Biochemist: The target is a phasin family protein from Rhodospirillales.

Target sequence: MAKAQTTHETETVSFPDFTKAPDFAKMQAEFGKWFGDYAKAFNGKTGMVDFDAIFAAQRKNFETLTAANQVAFEGVKAVAQRQAEIARKAVEEFSKVAKEFAEPASAEEKLVKQAEIAKAGFEQVVANIREITDLVQKSNTEVAGLIQGRVAAQLDEVKAAITKVAKK

Starting binder: SKKKKKKEKKKKTIIIIIILMALSNIAVLLKVALNPGNEEVTQEAQRINMETNPKLMKILPEVVNDDDD

Structural biologist: Every structure here is computed, and each verdict on binding is a prediction from a modeled interface, not a measurement.

Biochemist: The first candidate has L to P at position 29 and E to Q at 39. What happens?

Structural biologist: It is predicted to be severely damaging, with no reliable bound structure. In the starting binder, our template, L29 lies against target L65, I147, R150 and V151, while E39 only grazes target N69. Proline probably disrupts the first helix, though the substitutions aren't separated.

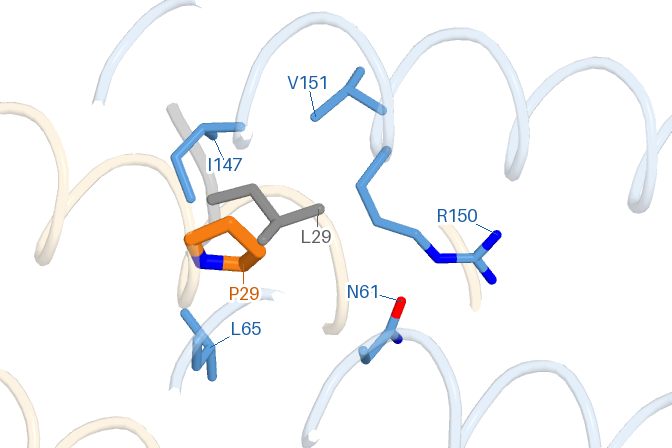
L to P at binder position 29 near target L65, I147 and V151, with the old side chain gray, the new orange and target residues blue. In every panel, a dashed line is a polar contact in that particular model; the discussion ignores those that don't recur across predictions.

Biochemist: What about I to F at position 14, A to L at 22 and I to W at 26?

Structural biologist: The prediction is heavy damage, and no convincing complex forms. Binder I14 normally meets target M48, V49 and V165, A22 meets V158, and I26 meets V151, Q154 and L155. Enlarging all three may overcrowd this largely hydrophobic face.

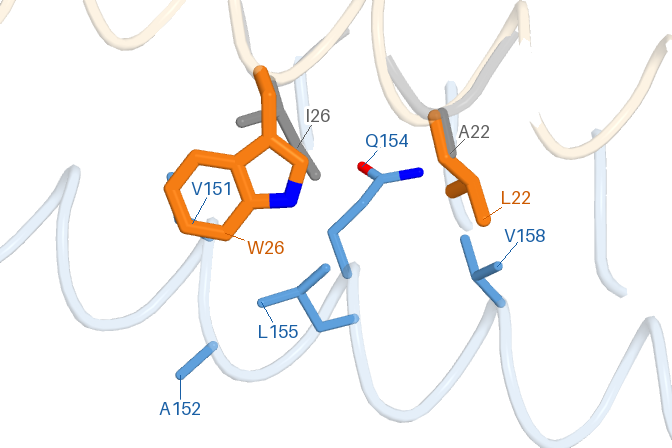
A to L at 22 and I to W at 26, overlaid on the template's pose near target V151, L155 and V158.

Biochemist: And A to P at position 22 with K to R at 58?

Structural biologist: That too is predicted to be very damaging, leaving the binder's placement uncertain. Template A22 rests on target V158, and K58 has a backbone-mediated hydrogen bond with target Y38. I suspect the mid-helix proline, which lacks the amide hydrogen a helix needs.

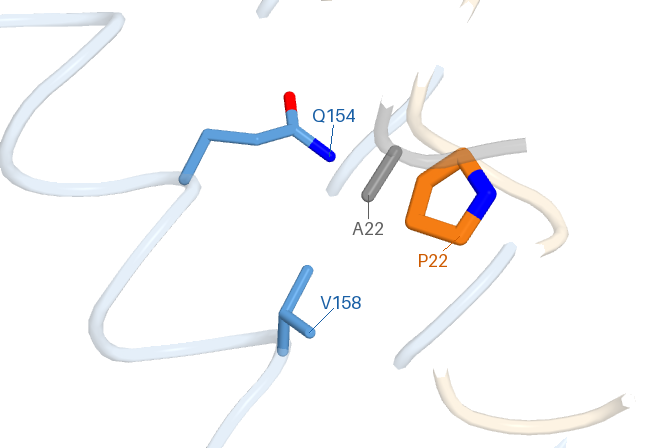
A to P at 22, overlaid on the template's pose beside target Q154 and V158.

Biochemist: How does N to K at position 25 fare with L to Y at 29?

Structural biologist: Severe damage is predicted, with no dependable pose. Binder N25 hydrogen-bonds to target Q58, which a longer lysine might not manage. Tyrosine would also bring a ring and hydroxyl into leucine's mostly nonpolar site.

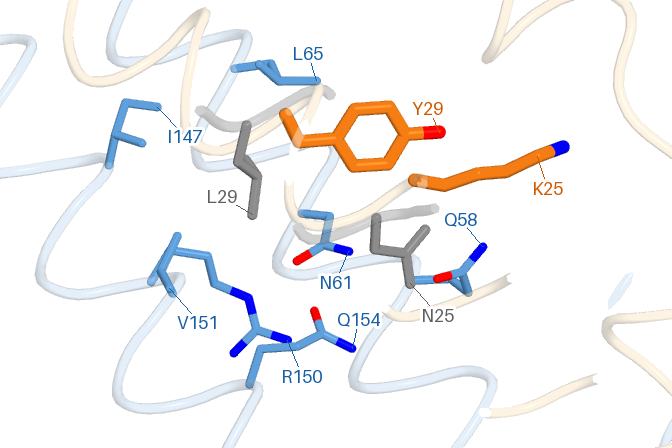
N to K at 25 and L to Y at 29, overlaid on the template's pose near target Q58, L65 and I147.

Biochemist: Suppose we take I to P at position 26 and L to M at 29?

Structural biologist: The pair is predicted to be highly damaging, and the docking is unreliable. These binder residues share target V151 as a partner, so a proline kink could displace both. Methionine's own effect can't be read here.

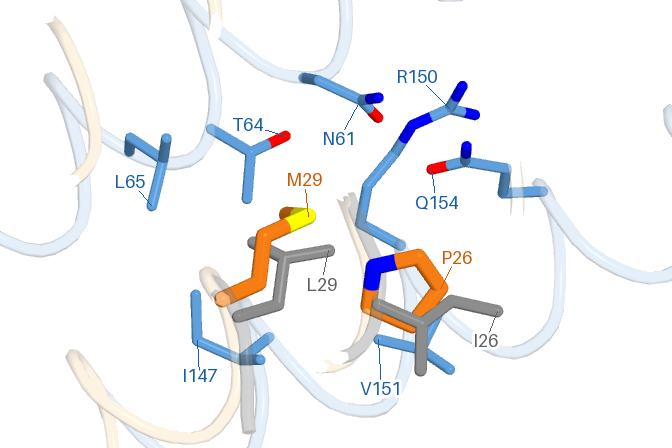
I to P at 26 and L to M at 29, near target I147, V151 and Q154.

Biochemist: What comes of K to R at position 7 and A to K at 33?

Structural biologist: Together they are predicted to be clearly advantageous, giving a new template. Binder R7 keeps lysine's contact with target M48. A33 reached only target I147, whereas K33 also covers A144 and Q148, so its long aliphatic stem may extend the interface. Elsewhere, binder M21 and N49 replace N53 at target Q58, and binder K58 loses its bond to target Y38.

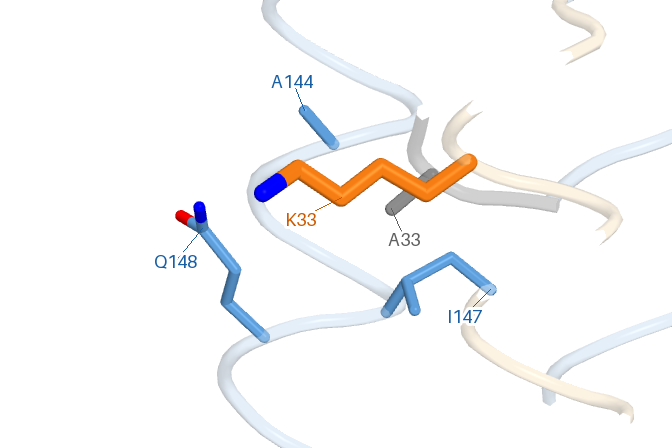
A to K at 33, beside target A144, I147 and Q148.

Biochemist: On that template, what about R to F at position 47 and M to I at 57?

Structural biologist: They are predicted to be plainly damaging. Binder R47 just brushed target M27, and F47 finds no stable partner. Binder I57 keeps target F35, F51 and I54 but loses the packing and backbone hydrogen bond at Y38. A shorter, branched side chain may fill this aromatic pocket less well.

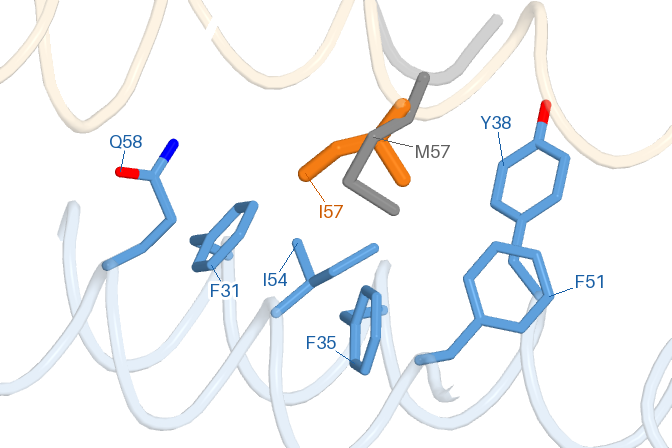
M to I at 57, among target F35, Y38, F51 and I54.

Biochemist: Now L to M at position 29, K to N at 33 and M to Y at 50?

Structural biologist: This candidate is predicted to be badly damaging. Binder M29 gains target N61 but gives up L65 and I147, N33 loses target Q148, and Y50 loses target M27. Binder N25 also drops its hydrogen bond to target Q58. Packing seems to thin at several sites, so no one substitution takes the blame.

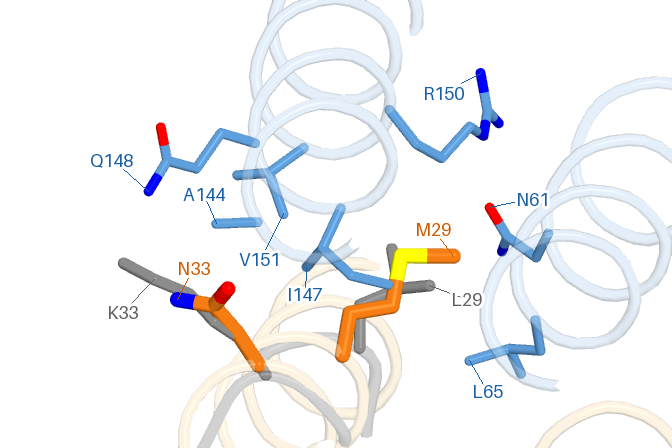
L to M at 29 and K to N at 33, near target L65, I147 and Q148.

Biochemist: And M to F at position 50 with E to N at 51?

Structural biologist: Again the prediction is severe damage. Binder F50 keeps target M27, F31 and F62 and adds Q28, while N51 loses a marginal touch on M27. Around target Q58, binder M21 and N49 let go and N53 returns. These contacts don't explain so large a drop.

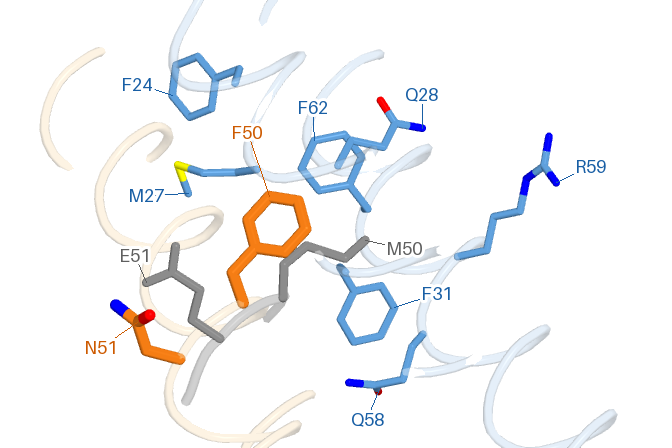
M to F at 50 and E to N at 51, near target M27, Q28, F31 and F62.

Biochemist: What of I to V at position 18 and L to G at 60?

Structural biologist: Those are predicted to be very damaging, with no trustworthy complex. Binder I18 sits on target A161, and L60 on target F42. Both substitutions remove hydrophobic surface, and glycine may also loosen the second helix.

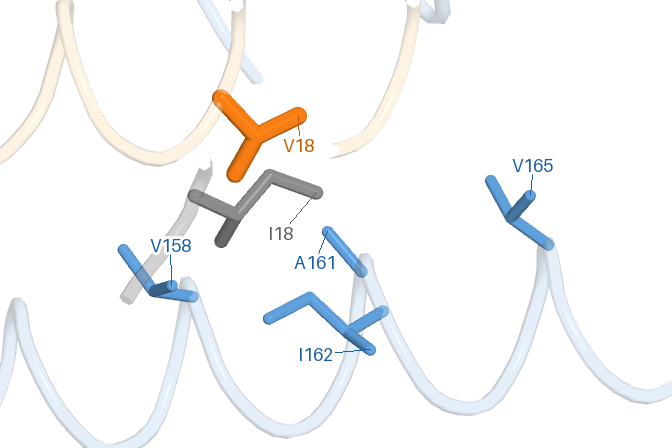
I to V at 18, near target V158, A161 and I162.

Biochemist: How about M to L at position 21, L to F at 29 and L to V at 60?

Structural biologist: Heavy damage is predicted, and the binder finds no clear position. Template M21 touches target I54 and Q58, L29 spans target L65 and V151, and L60 meets target F42. All three stay hydrophobic, which suggests that shape matters too.

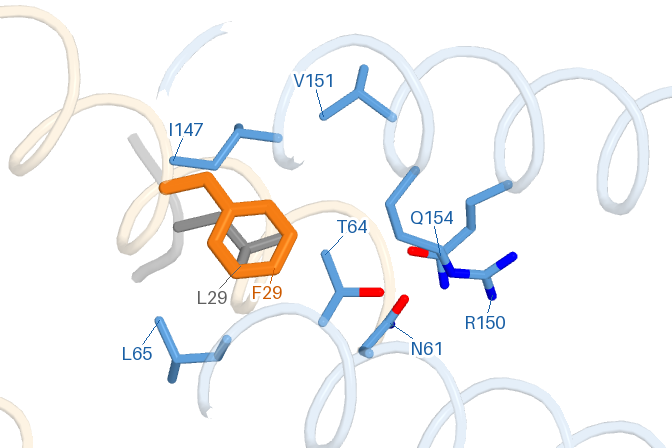
L to F at 29, among target L65, I147, R150 and V151.

Biochemist: Then I to V at position 18 with V to N at 32?

Structural biologist: It is predicted to be severely damaging, without a credible pose. Valine may reach target A161 poorly, and asparagine would put a polar amide where binder V32 meets target L65 and I147. Either could be responsible.

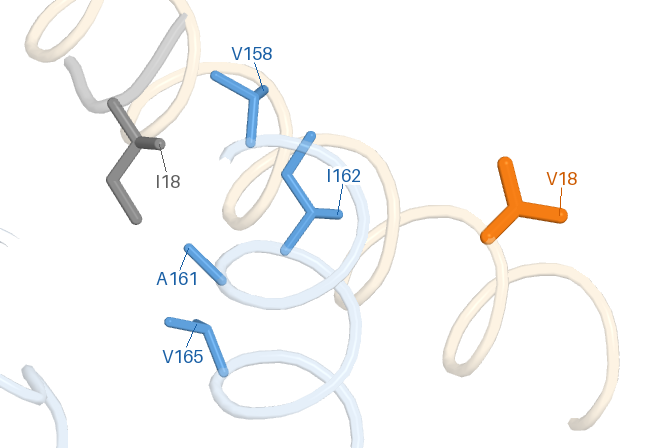
I to V at 18, overlaid on the template's pose near target A161 and I162.

Biochemist: What about V to A at position 32 and P to M at 54?

Structural biologist: This pair is predicted to be distinctly advantageous and becomes the template. Binder A32 only skims target L65 and I147, while M54 keeps proline's partners, target F31 and W34. Binder V28 gains target L65, and N53 hydrogen-bonds to target Q58, though other contacts fade, including binder L29 with target I147. Removing proline may steady the second helix, but that is inference.

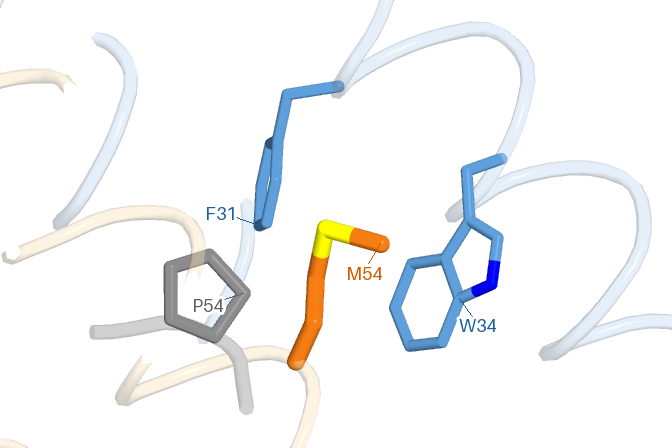
P to M at 54, beside target F31 and W34.

Biochemist: From there, I to M at position 26, K to S at 33 and M to W at 50?

Structural biologist: The set is predicted to be clearly damaging. Binder M26 loses target Q154, S33 loses target A144, and A22 leaves target V158. Binder W50 trades target M27 for F15, W34 and F35 while keeping F31. That wider aromatic contact apparently fails to offset the first helix's losses.

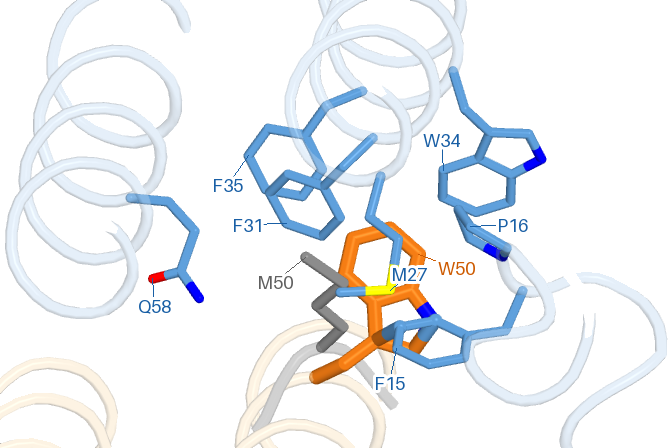
M to W at 50, among target F15, F31, W34 and F35.

Biochemist: And K to E at position 11, E to D at 39 and Q to K at 46?

Structural biologist: The predicted effect is strongly damaging. Binder K11 hydrogen-bonded to the backbone of target A166 and K168. E11 still lies against target V165 but loses those bonds, plausibly because a carboxylate cannot donate to carbonyls. Binder D39 gains a hydrogen bond to target N69, while K46 exchanges target F24 and M27 for F62.

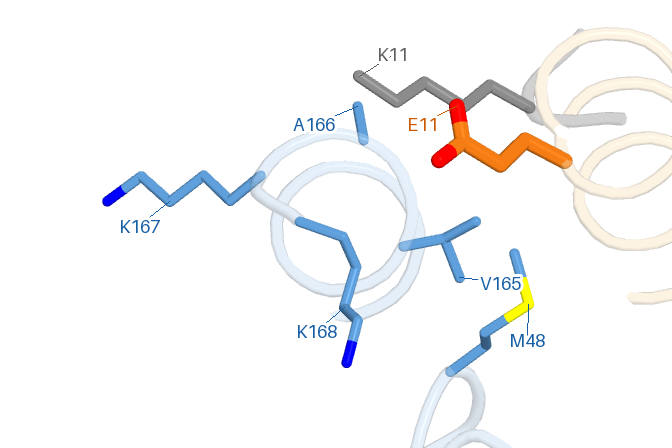
K to E at 11, near target V165, A166 and K168.

Biochemist: What happens with I to L at position 18, E to L at 39 and P to K at 61?

Structural biologist: They are predicted to be plainly advantageous, and all three enter the template. Binder L18 stays on target A161, and L39 packs against target N69, which glutamate hardly reached. Binder P61 lay on target Y38 and F42; K61 keeps F42 and hydrogen-bonds to its backbone. Binder M57 loses target Y38, so that contact seems dispensable. Better helix formation may contribute, but the credit is shared.

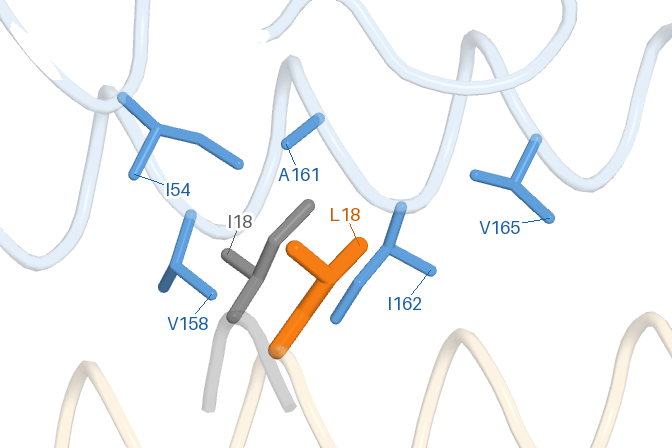
I to L at 18, near target V158, A161 and I162.

Biochemist: And I to T at position 26 with M to A at 54?

Structural biologist: They are predicted to be tolerated, with little change, so the template stays. Binder T26 gives up packing on target V151 and L155 but hydrogen-bonds to Q154, which binder N25 releases. Binder A54 loses target W34 and barely reaches Y38. New polar contacts may compensate for the lost packing.

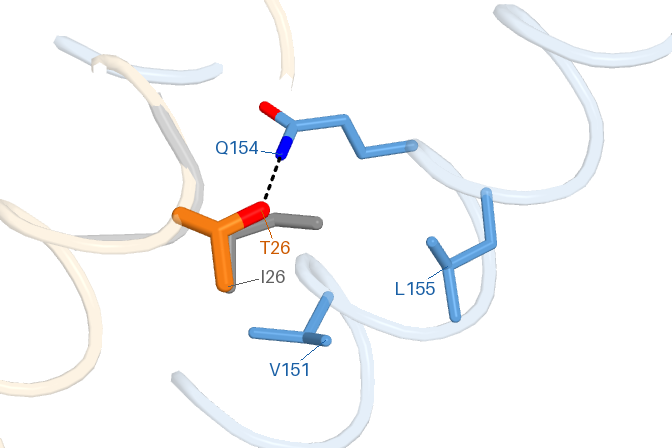
I to T at 26, beside target V151, Q154 and L155.

Biochemist: Which design comes out best overall?

Structural biologist: The one carrying R7, L18, A32, K33, L39, M54 and K61. It is predicted to bind far better than the start, with a confidently modeled interface.

Final binder: SKKKKKREKKKKTIIIILILMALSNIAVLLKAKLNPGNLEVTQEAQRINMETNMKLMKILKEVVNDDDD

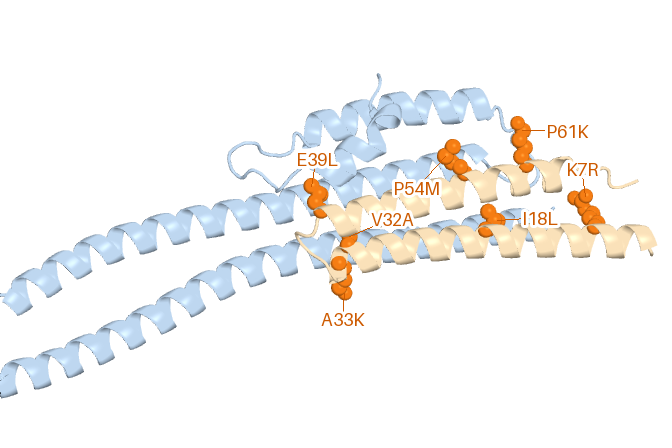
The final complex, target pale blue and binder pale orange, with side chains that differ from the start as orange spheres.

Biochemist: So what does this target want from a binder?

Structural biologist: The predictions favor two helices with mostly aliphatic faces, though substitutions always came in groups, so single-position preferences are inferred. On the binder's first helix, I14, I15, L18, I19, a small A22 and I26 follow the target from V165 to V151, with threonine an option at 26. Binder L29 covers target L65 and V151, and every candidate replacing it fares much worse. Long, basic side chains suit binder positions 7, 11 and 33, the first two bonding to the target's C-terminal backbone.

On the second helix, they favor flexible methionines at binder positions 50 and 57 against target F31, F35 and F51, methionine or alanine at 54, leucine at 39 and 60, and lysine at 61 for the backbone of target F42. Binder N25 and N53 offer polar partners to target Q154 and Q58. The predictions argue against helical prolines, aromatics at binder positions 29 or 50, shrinking 18, 33 or 60, a polar residue at 32 and an acidic one at 11.